The surface this binder covers is a mostly hydrophobic patch on an anti-sigma factor antagonist from Micromonospora. On one side runs a helix carrying methionine, valine, arginines and histidines. On the other, alanines and a glycine leave the backbone accessible beside some leucines.

Target: MTQGSSSSPVGGRRSEAGELTIEAVRRGSWVRLRLRGEVDVATAGLVYDEVLAALRSVTVRHVELDLAGLTFIDSAGMRTLVACHRAVHVRGGTLTVISIPPSVRRQLFAAGLLGLLAGTSDVATLPDPAASQTDSPGACAAAEVSRAR

Starting binder: SEEAKQAELAKLATIISFTRVMIDLLGDLVEETEAEGNNPAQLEQYKAAYEESKRLKKGYTARYKAVANA

Co-folded model of the target and the binder:
Amino acid sequence: MTQGSSSSPVGGRRSEAGELTIEAVRRGSWVRLRLRGEVDVATAGLVYDEVLAALRSVTVRHVELDLAGLTFIDSAGMRTLVACHRAVHVRGGTLTVISIPPSVRRQLFAAGLLGLLAGTSDVATLPDPAASQTDSPGACAAAEVSRAR
Amino acid sequence: SEEAKQAELAKLATIISFTRVMIDLLGDLVEETEAEGNNPAQLEQYKAAYEESKRLKKGYTARYKAVANA
């Protein structure tokens, strides 16, 4: 009899709270936590709990928070990301946020957190002058960086 | 238009509120890291984020006032 979820090697765990699902996959000293859904006051505790669970292994040195499936985050979620970063770094590890959706990236940048959580990519300034076009012109990739026709 | 102005003010107020919360958290993190005294590179990292958040909040506050007066 084969286990139905055996497609992930035993290192894949799934946790759920409200509108948030977290899948944890470990590879050596790395753990990736893939978040799907919403991180807010009701669900942020699950993110922190999963980071602490990863740190129970003394060999884990690197935690990646993969935000590709994240559809919403509020100030409680932002507070939790900072707390996770601290918890990992206090133990001598590193935490990095990756695959950040554009709206979440904008929130992190506006809060001054993008450099802390994601490293140095595109952390210089929020391009507010162009944001006077607050009507979203329909998300055609950052065409303003490339020559607009 | 007045609707566009009010939408912009609402967005700025939200950003300012986020930044205030993060400044408080980063300030606590700086204090705790200083008290531990065993990771000066990490302390510099947290201080830099703390100062960046303060700079951003000041800028957004100034923009809020400018939009409100337009």
């Amino acid at each position: 009899m084969t286990q139905g979820s055996s497609s992930s090697p035993v290192g894949g765990r799934r946790s759920e709270a409200g509108e948030l699902t977290i899948e944890a996959v470990r590879r050596g000293s790395w753990v990736r936590l893939r978040l799907r859904g919403e991180v807010d006051v009701a669900t942020a505790g699950l993110v922190y709990d999963e980071v602490l669970a990863a740190l129970r292994s003394v060999t884990v040195r690197h935690v990646e928070l993969d935000l590709a499936g994240l559809t919403f985050i509020d100030s409680a979620g932002m507070r939790t990301l900072v707390a996770c970063h601290r918890a990992v770094h206090v133990r001598g590890g590193t935490l990095t946020v990756i695959s950040i959706p554009p709206s979440v990236r904008r929130q992190l940048f506006a809060a001054g957190l993008l450099g802390l959580l994601a490293g140095t990519s595109d952390v210089a300034t929020l391009p507010d002058p162009a944001a006077s076009q607050t009507d979203s012109p329909g998300a055609c990739a950052a065409a303003e960086v490339s020559r607009a026709r | 238009s007045e609707e566009a102005k009010q939408a912009e003010l609402a967005k700025l107020a939200t950003i300012i509120s986020f930044t205030r919360v993060m400044i408080d958290l980063l300030g606590d993190l700086v204090e705790e890291t200083e008290a531990e005294g065993n990771n000066p590179a990490q302390l510099e990292q947290y201080k830099a984020a703390y100062e960046e958040s303060k700079r951003l909040k000041k800028g957004y506050t100034a923009r809020y006032k400018a939009v409100a007066n337009a």

The binder is a 70-residue miniprotein that lays two helices across this patch. All edits are to the binder, and every residue numbered above 70 belongs to the target. Each trial is compared with the baseline, the best design so far. All structures and outcomes here are computed, and none has been checked by experiment.

## Trial 1: Val21 and Gln42

What happens on changing valine 21 to glutamate and glutamine 42 to leucine? Val21, in the first helix, has no lasting target contact, while Gln42, in the second, grazes His85 and His89. The pair comes out far ahead in the prediction and becomes the baseline. The binder shifts, Glu21 hydrogen-bonds to Ser75, Leu42 rests against His89, and Leu25 reaches Val82. Either edit, or both, could be responsible.

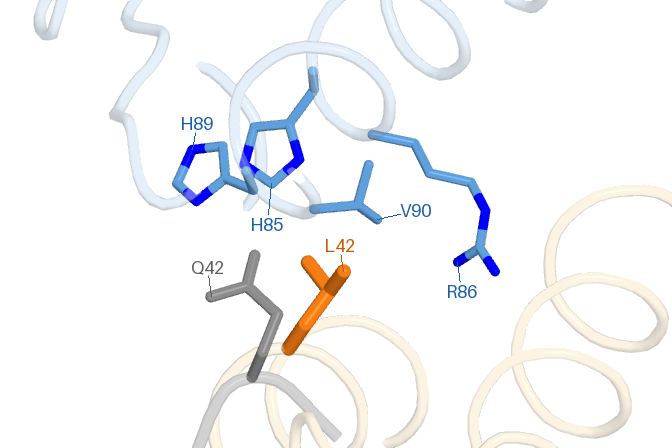
Glutamine 42 to leucine near His85 and His89, with the old side chain gray, the new one orange and target residues blue. In every panel, a dashed line is a polar contact in that particular model; some don't hold up in repeat predictions, and the text doesn't count them.

## Trial 2: Tyr46

What about tyrosine 46 to methionine? This second-helix ring lies against Arg86 and Leu116. The variant is less likely to bind, by the model. Methionine keeps only Leu116, the binder moves, and Leu56 leaves Ala110. The broad ring probably supports the arginine better than a flexible chain can.

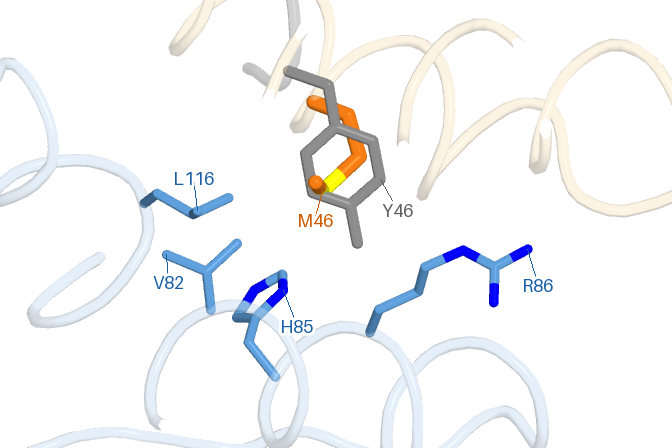
Tyrosine 46 to methionine, beside the target's Arg86 and Leu116.

## Trial 3: Glu32

How does glutamate 32 to isoleucine fare? Glu32, in the first helix, forms a salt bridge with Arg86. The edit comes out ahead in the prediction and is carried forward. Ile32 only brushes Arg86, but Glu21 gains a salt bridge with Arg79, which may outweigh the loss.

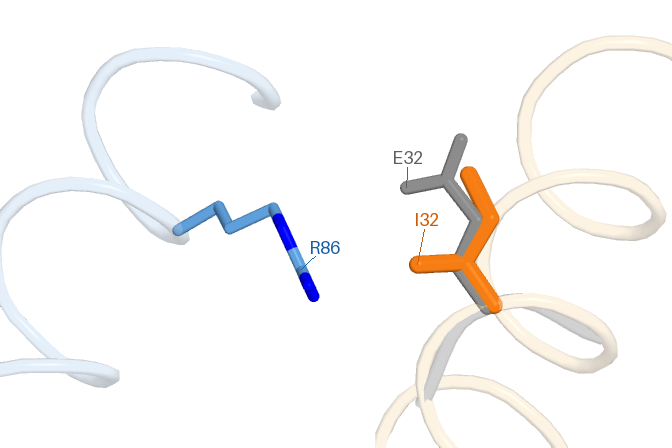
Glutamate 32 to isoleucine near Arg86, with the old binder overlaid on the new pose.

## Trial 4: Thr19

What follows from changing threonine 19 to tyrosine? From the first helix, Thr19 hydrogen-bonds to the backbone of Ala110. By the model, binding becomes far less likely. The binder cannot be placed reliably, perhaps because a large ring cannot fit where a short side chain meets the backbone.

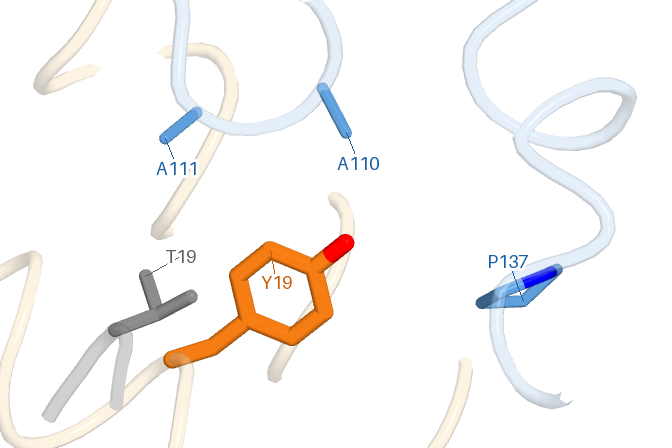
Threonine 19 to tyrosine, with the target's Ala110 and Ala111.

## Trial 5: Ala49

What does alanine 49 to valine do? Ala49, in the second helix, sits just within reach of Gly112 and Leu116. The variant falls behind in the prediction. Valine contacts Leu113 and Leu116, but the binder shifts and Thr19 loses its backbone bond, suggesting that the added bulk displaces the helices.

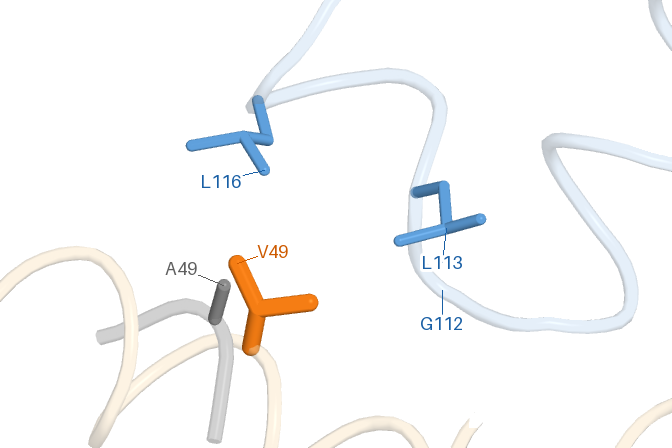
Alanine 49 to valine, among Gly112, Leu113 and Leu116.

## Trial 6: Gln45

And glutamine 45 to tyrosine? Gln45, also in the second helix, skims His85, His89 and Leu116. The prediction puts this edit far behind. Tyrosine reaches Thr120, while Thr33 and Tyr46 lose their hydrogen bonds to Arg86. Accommodating the ring seems to disturb that polar network.

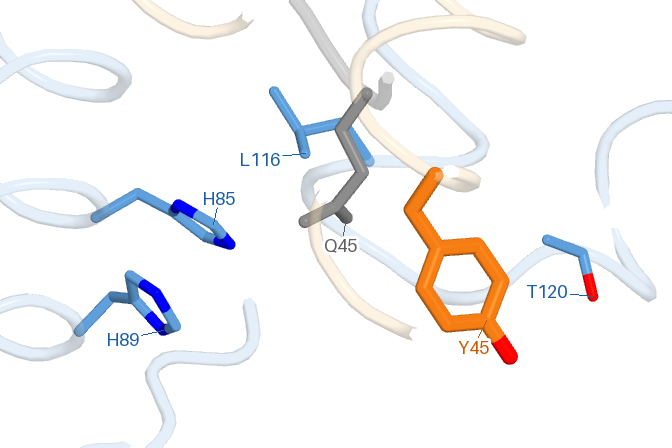
Glutamine 45 to tyrosine, with His85, His89, Leu116 and Thr120.

## Trial 7: Leu42

Where does leucine 42 to lysine lead? Leu42 leans on His89. The result is far less likely to bind, by the model, and has no dependable bound position. A plausible reading is that the histidine's face prefers a nonpolar neighbor to a positive charge.

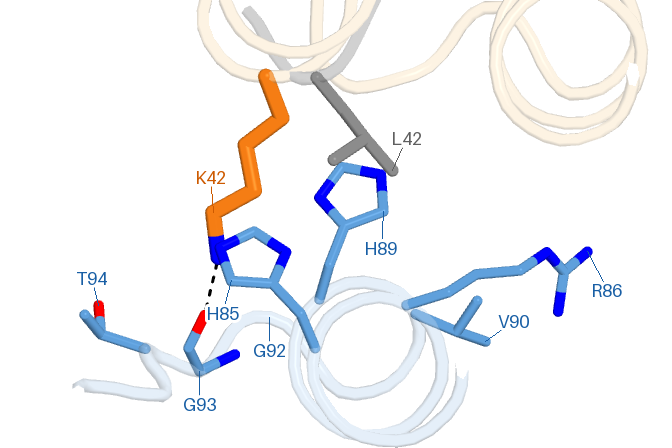
Leucine 42 to lysine, near His85, His89 and Val90.

## Trial 8: Arg63

Does changing arginine 63 to aspartate matter? Arg63, late in the second helix, has no regular partner on the target. The prediction is about level, so the baseline stays. Aspartate finds no partner either, which may explain why reversing the charge is tolerated, although Leu29 slips off Arg86.

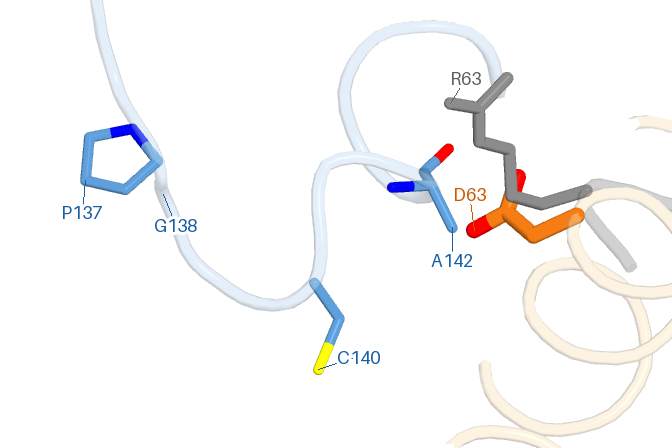
Arginine 63 to aspartate, with Pro137, Gly138 and Cys140.

## Trial 9: Arg63 again

What about arginine 63 to alanine, which trims the same unengaged side chain? Binding is about as likely as before, by the model, and the edit is not kept. Alanine touches Gly138 and Leu29 again leaves Arg86, with little net effect.

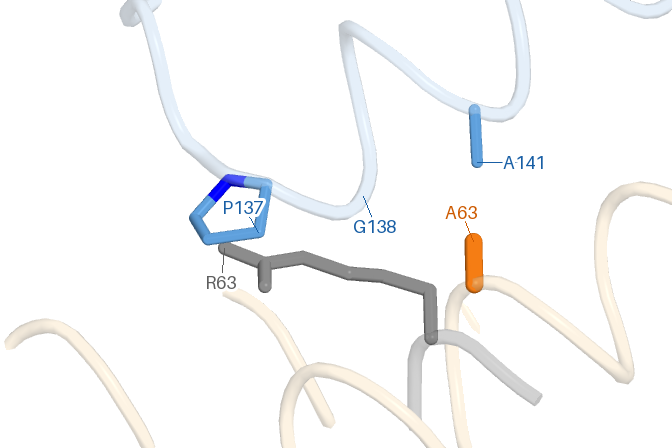
Arginine 63 to alanine, with Pro137, Gly138 and Ala141.

## Trial 10: Thr19 and Ser53

How do threonine 19 to tyrosine and serine 53 to glutamine fare together? Thr19 hydrogen-bonds to the backbone of Ala110, and Ser53, in the second helix, to that of Ala111. The pair lands far behind in the prediction, with no reliable placement. Tyr19 does this alone, so the glutamine's effect is unclear.

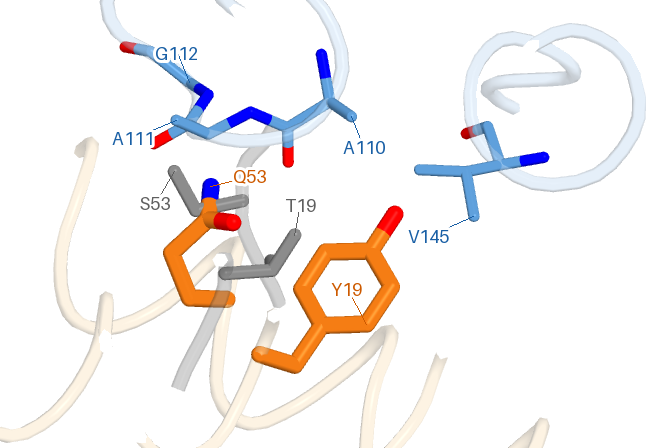
Threonine 19 to tyrosine and serine 53 to glutamine, around Ala110, Ala111 and Gly112.

## Trial 11: Gln45 again

What comes of glutamine 45 to lysine? Gln45 lightly touches His85, His89 and Leu116. The two designs roughly tie in the prediction, and glutamine stays. Lysine makes the same glancing contacts, so this position appears to accept a slender chain more readily than a ring.

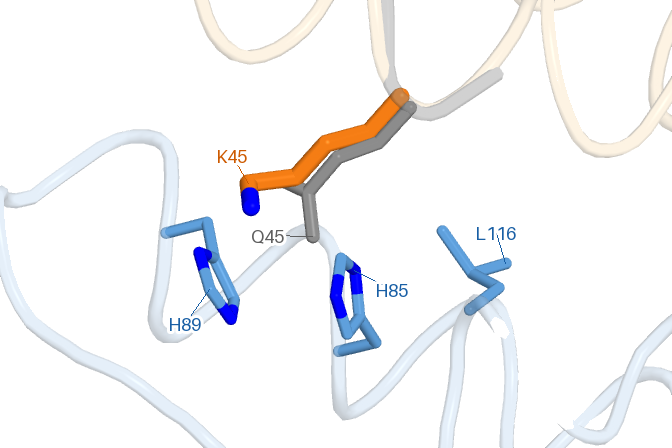
Glutamine 45 to lysine, beside His85, His89 and Leu116.

## Trial 12: Leu29 and Arg63

What if leucine 29 to isoleucine accompanies arginine 63 to methionine? Leu29, in the first helix, lies against Arg86, while Arg63 is unengaged. The model makes this pair less likely to bind. The binder shifts, Ile29 meets Val82, and Tyr46 rearranges its hydrogen bonds. Met63 remains free, so isoleucine's branching near the backbone is a possible cause, though it is not tested alone.

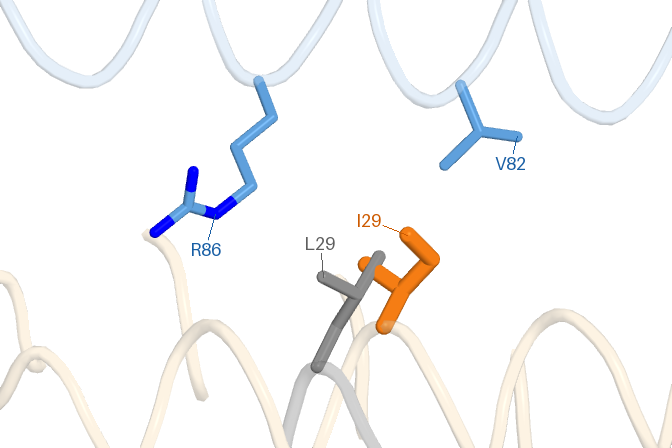
Leucine 29 to isoleucine, with Val82 and Arg86.

## Trial 13: Ile32 and Glu52

How about isoleucine 32 to glutamine with glutamate 52 to tyrosine? Ile32 grazes Arg86, and Glu52, in the second helix, covers Gly112. Together they come out behind in the prediction. Gln32 still grazes Arg86 and Tyr52 adds Phe109 and Pro129, but Glu21 loses its salt bridge to Arg79. The contacts do not show which edit is responsible.

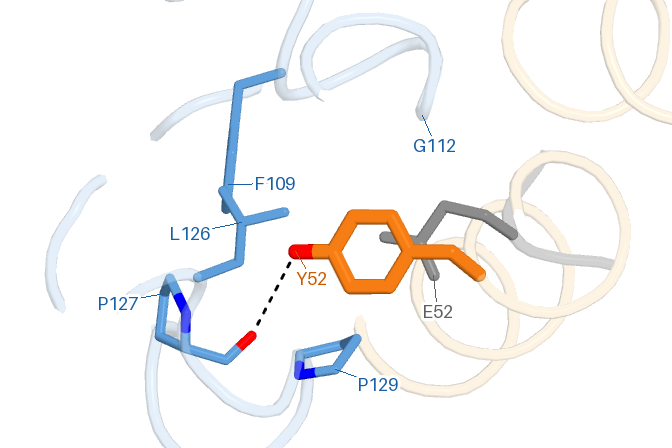
Glutamate 52 to tyrosine, near Phe109, Gly112 and Pro129.

## Trial 14: Ser53

What does serine 53 to leucine change? Ser53 hydrogen-bonds to the backbone of Ala111. By the model, the variant is less likely to bind. Leucine presses on Ala111 and Gly112 without that bond, Thr19 loses its own, and Met22 parts from Met78. The larger side chain probably holds the surfaces apart.

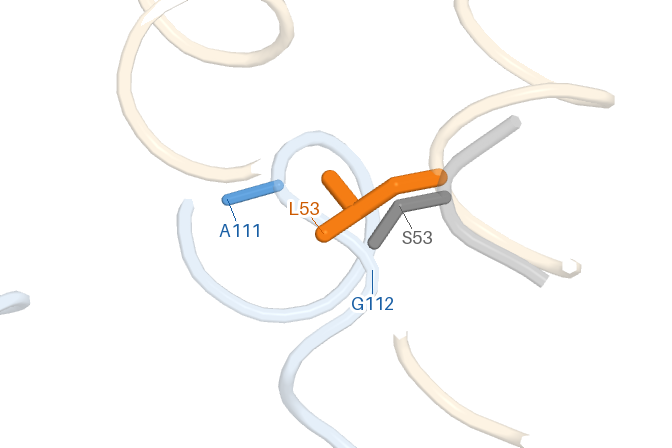
Serine 53 to leucine, beside Ala111 and Gly112.

## Trial 15: Lys11 and Ala49

What results from lysine 11 to isoleucine plus alanine 49 to leucine? Lys11, early in the first helix, has no stable contact, and Ala49 skims Gly112 and Leu116. The variant finishes far behind in the prediction, and its placement is uncertain. Crowding at 49 would fit the valine result, but Ile11 may contribute.

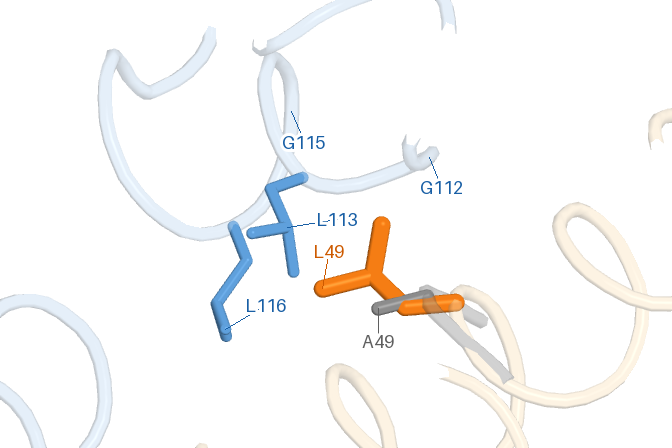
Alanine 49 to leucine near Gly112, Leu113 and Leu116, with the variant overlaid on the earlier pose.

## Trial 16: Ser53 and Arg55

And serine 53 to threonine with arginine 55 to lysine? Ser53 bonds to the Ala111 backbone, while nearby Arg55 has no consistent target contact. This pair trails the baseline in the prediction. Thr53 keeps the bond and Lys55 stays free, but Thr19 loses its bond and Glu21 its salt bridge. Even an extra methyl may crowd this spot, though the edits are not separated.

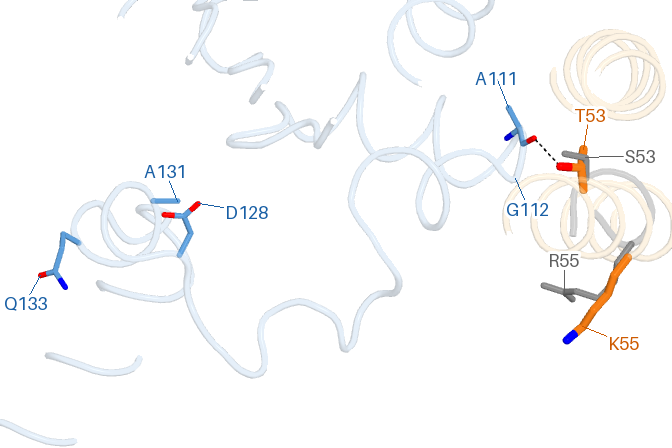
Serine 53 to threonine and arginine 55 to lysine, with Ala111, Gly112 and Asp128.

## Trial 17: Leu26

How does leucine 26 to histidine compare? Leu26, midway along the first helix, meets Leu113. Binding is far less likely, by the model. Histidine still touches Leu113, but the binder shifts, Thr19 loses its bond and Met22 leaves Met78. A polar ring seems poorly suited to this hydrophobic center.

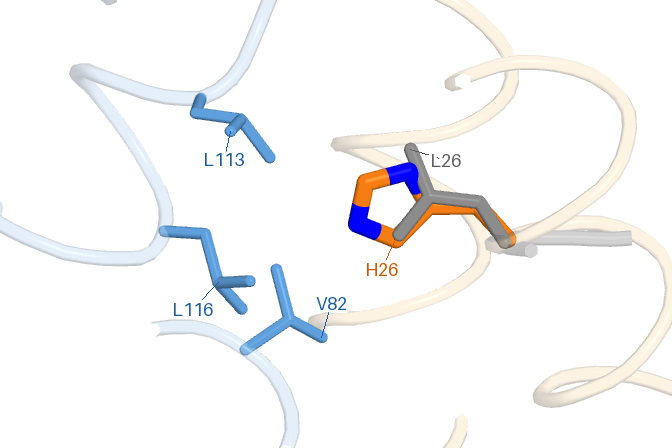
Leucine 26 to histidine, among Val82, Leu113 and Leu116.

## Trial 18: Phe18

What happens with phenylalanine 18 to asparagine? This first-helix ring spreads over Asp74, Ser75 and Met78. The edit comes out ahead in the prediction and is kept. Asn18 retains only Met78, and Glu21 loses its salt bridge, so the contacts do not explain the gain. A small polar residue may simply suit this partly polar edge.

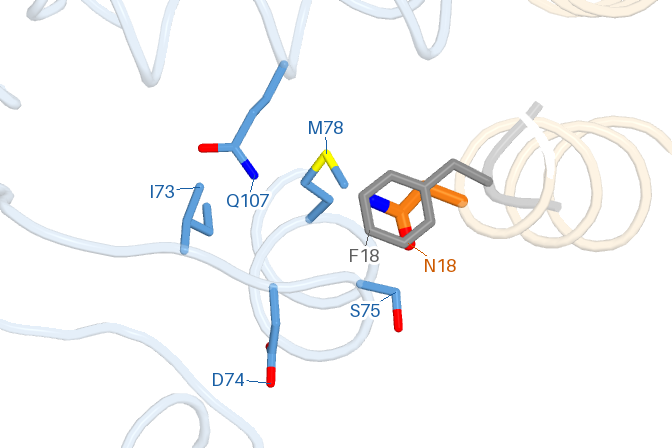
Phenylalanine 18 to asparagine, near Asp74, Ser75 and Met78.

## What the predictions favor

The best design overall combines valine 21 to glutamate, glutamine 42 to leucine, glutamate 32 to isoleucine and phenylalanine 18 to asparagine. It comes out far ahead of the start in the prediction, with a confidently modelled interface.

Final binder: SEEAKQAELAKLATIISNTREMIDLLGDLVEITEAEGNNPALLEQYKAAYEESKRLKKGYTARYKAVANA

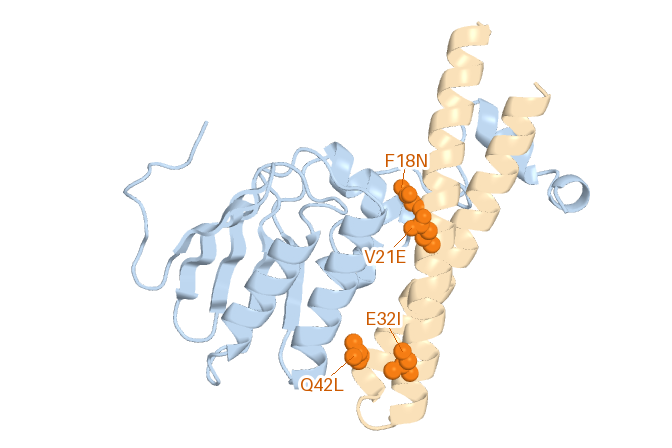
The final complex, with the target pale blue, the binder pale orange and side chains that differ from the start as orange spheres.

The predictions favor small hydroxyl residues, Thr19 and Ser53, against the target's backbone at Ala110 and Ala111, with a compact Ala49 nearby. In the middle of the site, the best design keeps nonpolar Met22, Leu25, Leu26 and Leu29. Tyr46 spans Arg86 and Leu116, while Thr33 and Glu36 give Arg86 polar partners, and position 32 does better with isoleucine than glutamate.

At the edges, the model prefers asparagine to phenylalanine at 18, and favors the combination of Glu21 by Ser75 and Leu42 on His89. Position 63 is permissive. The changes to avoid are extra bulk at 19, 49 or 53, histidine at 26, lysine at 42, tyrosine at 45 and loss of the ring at 46.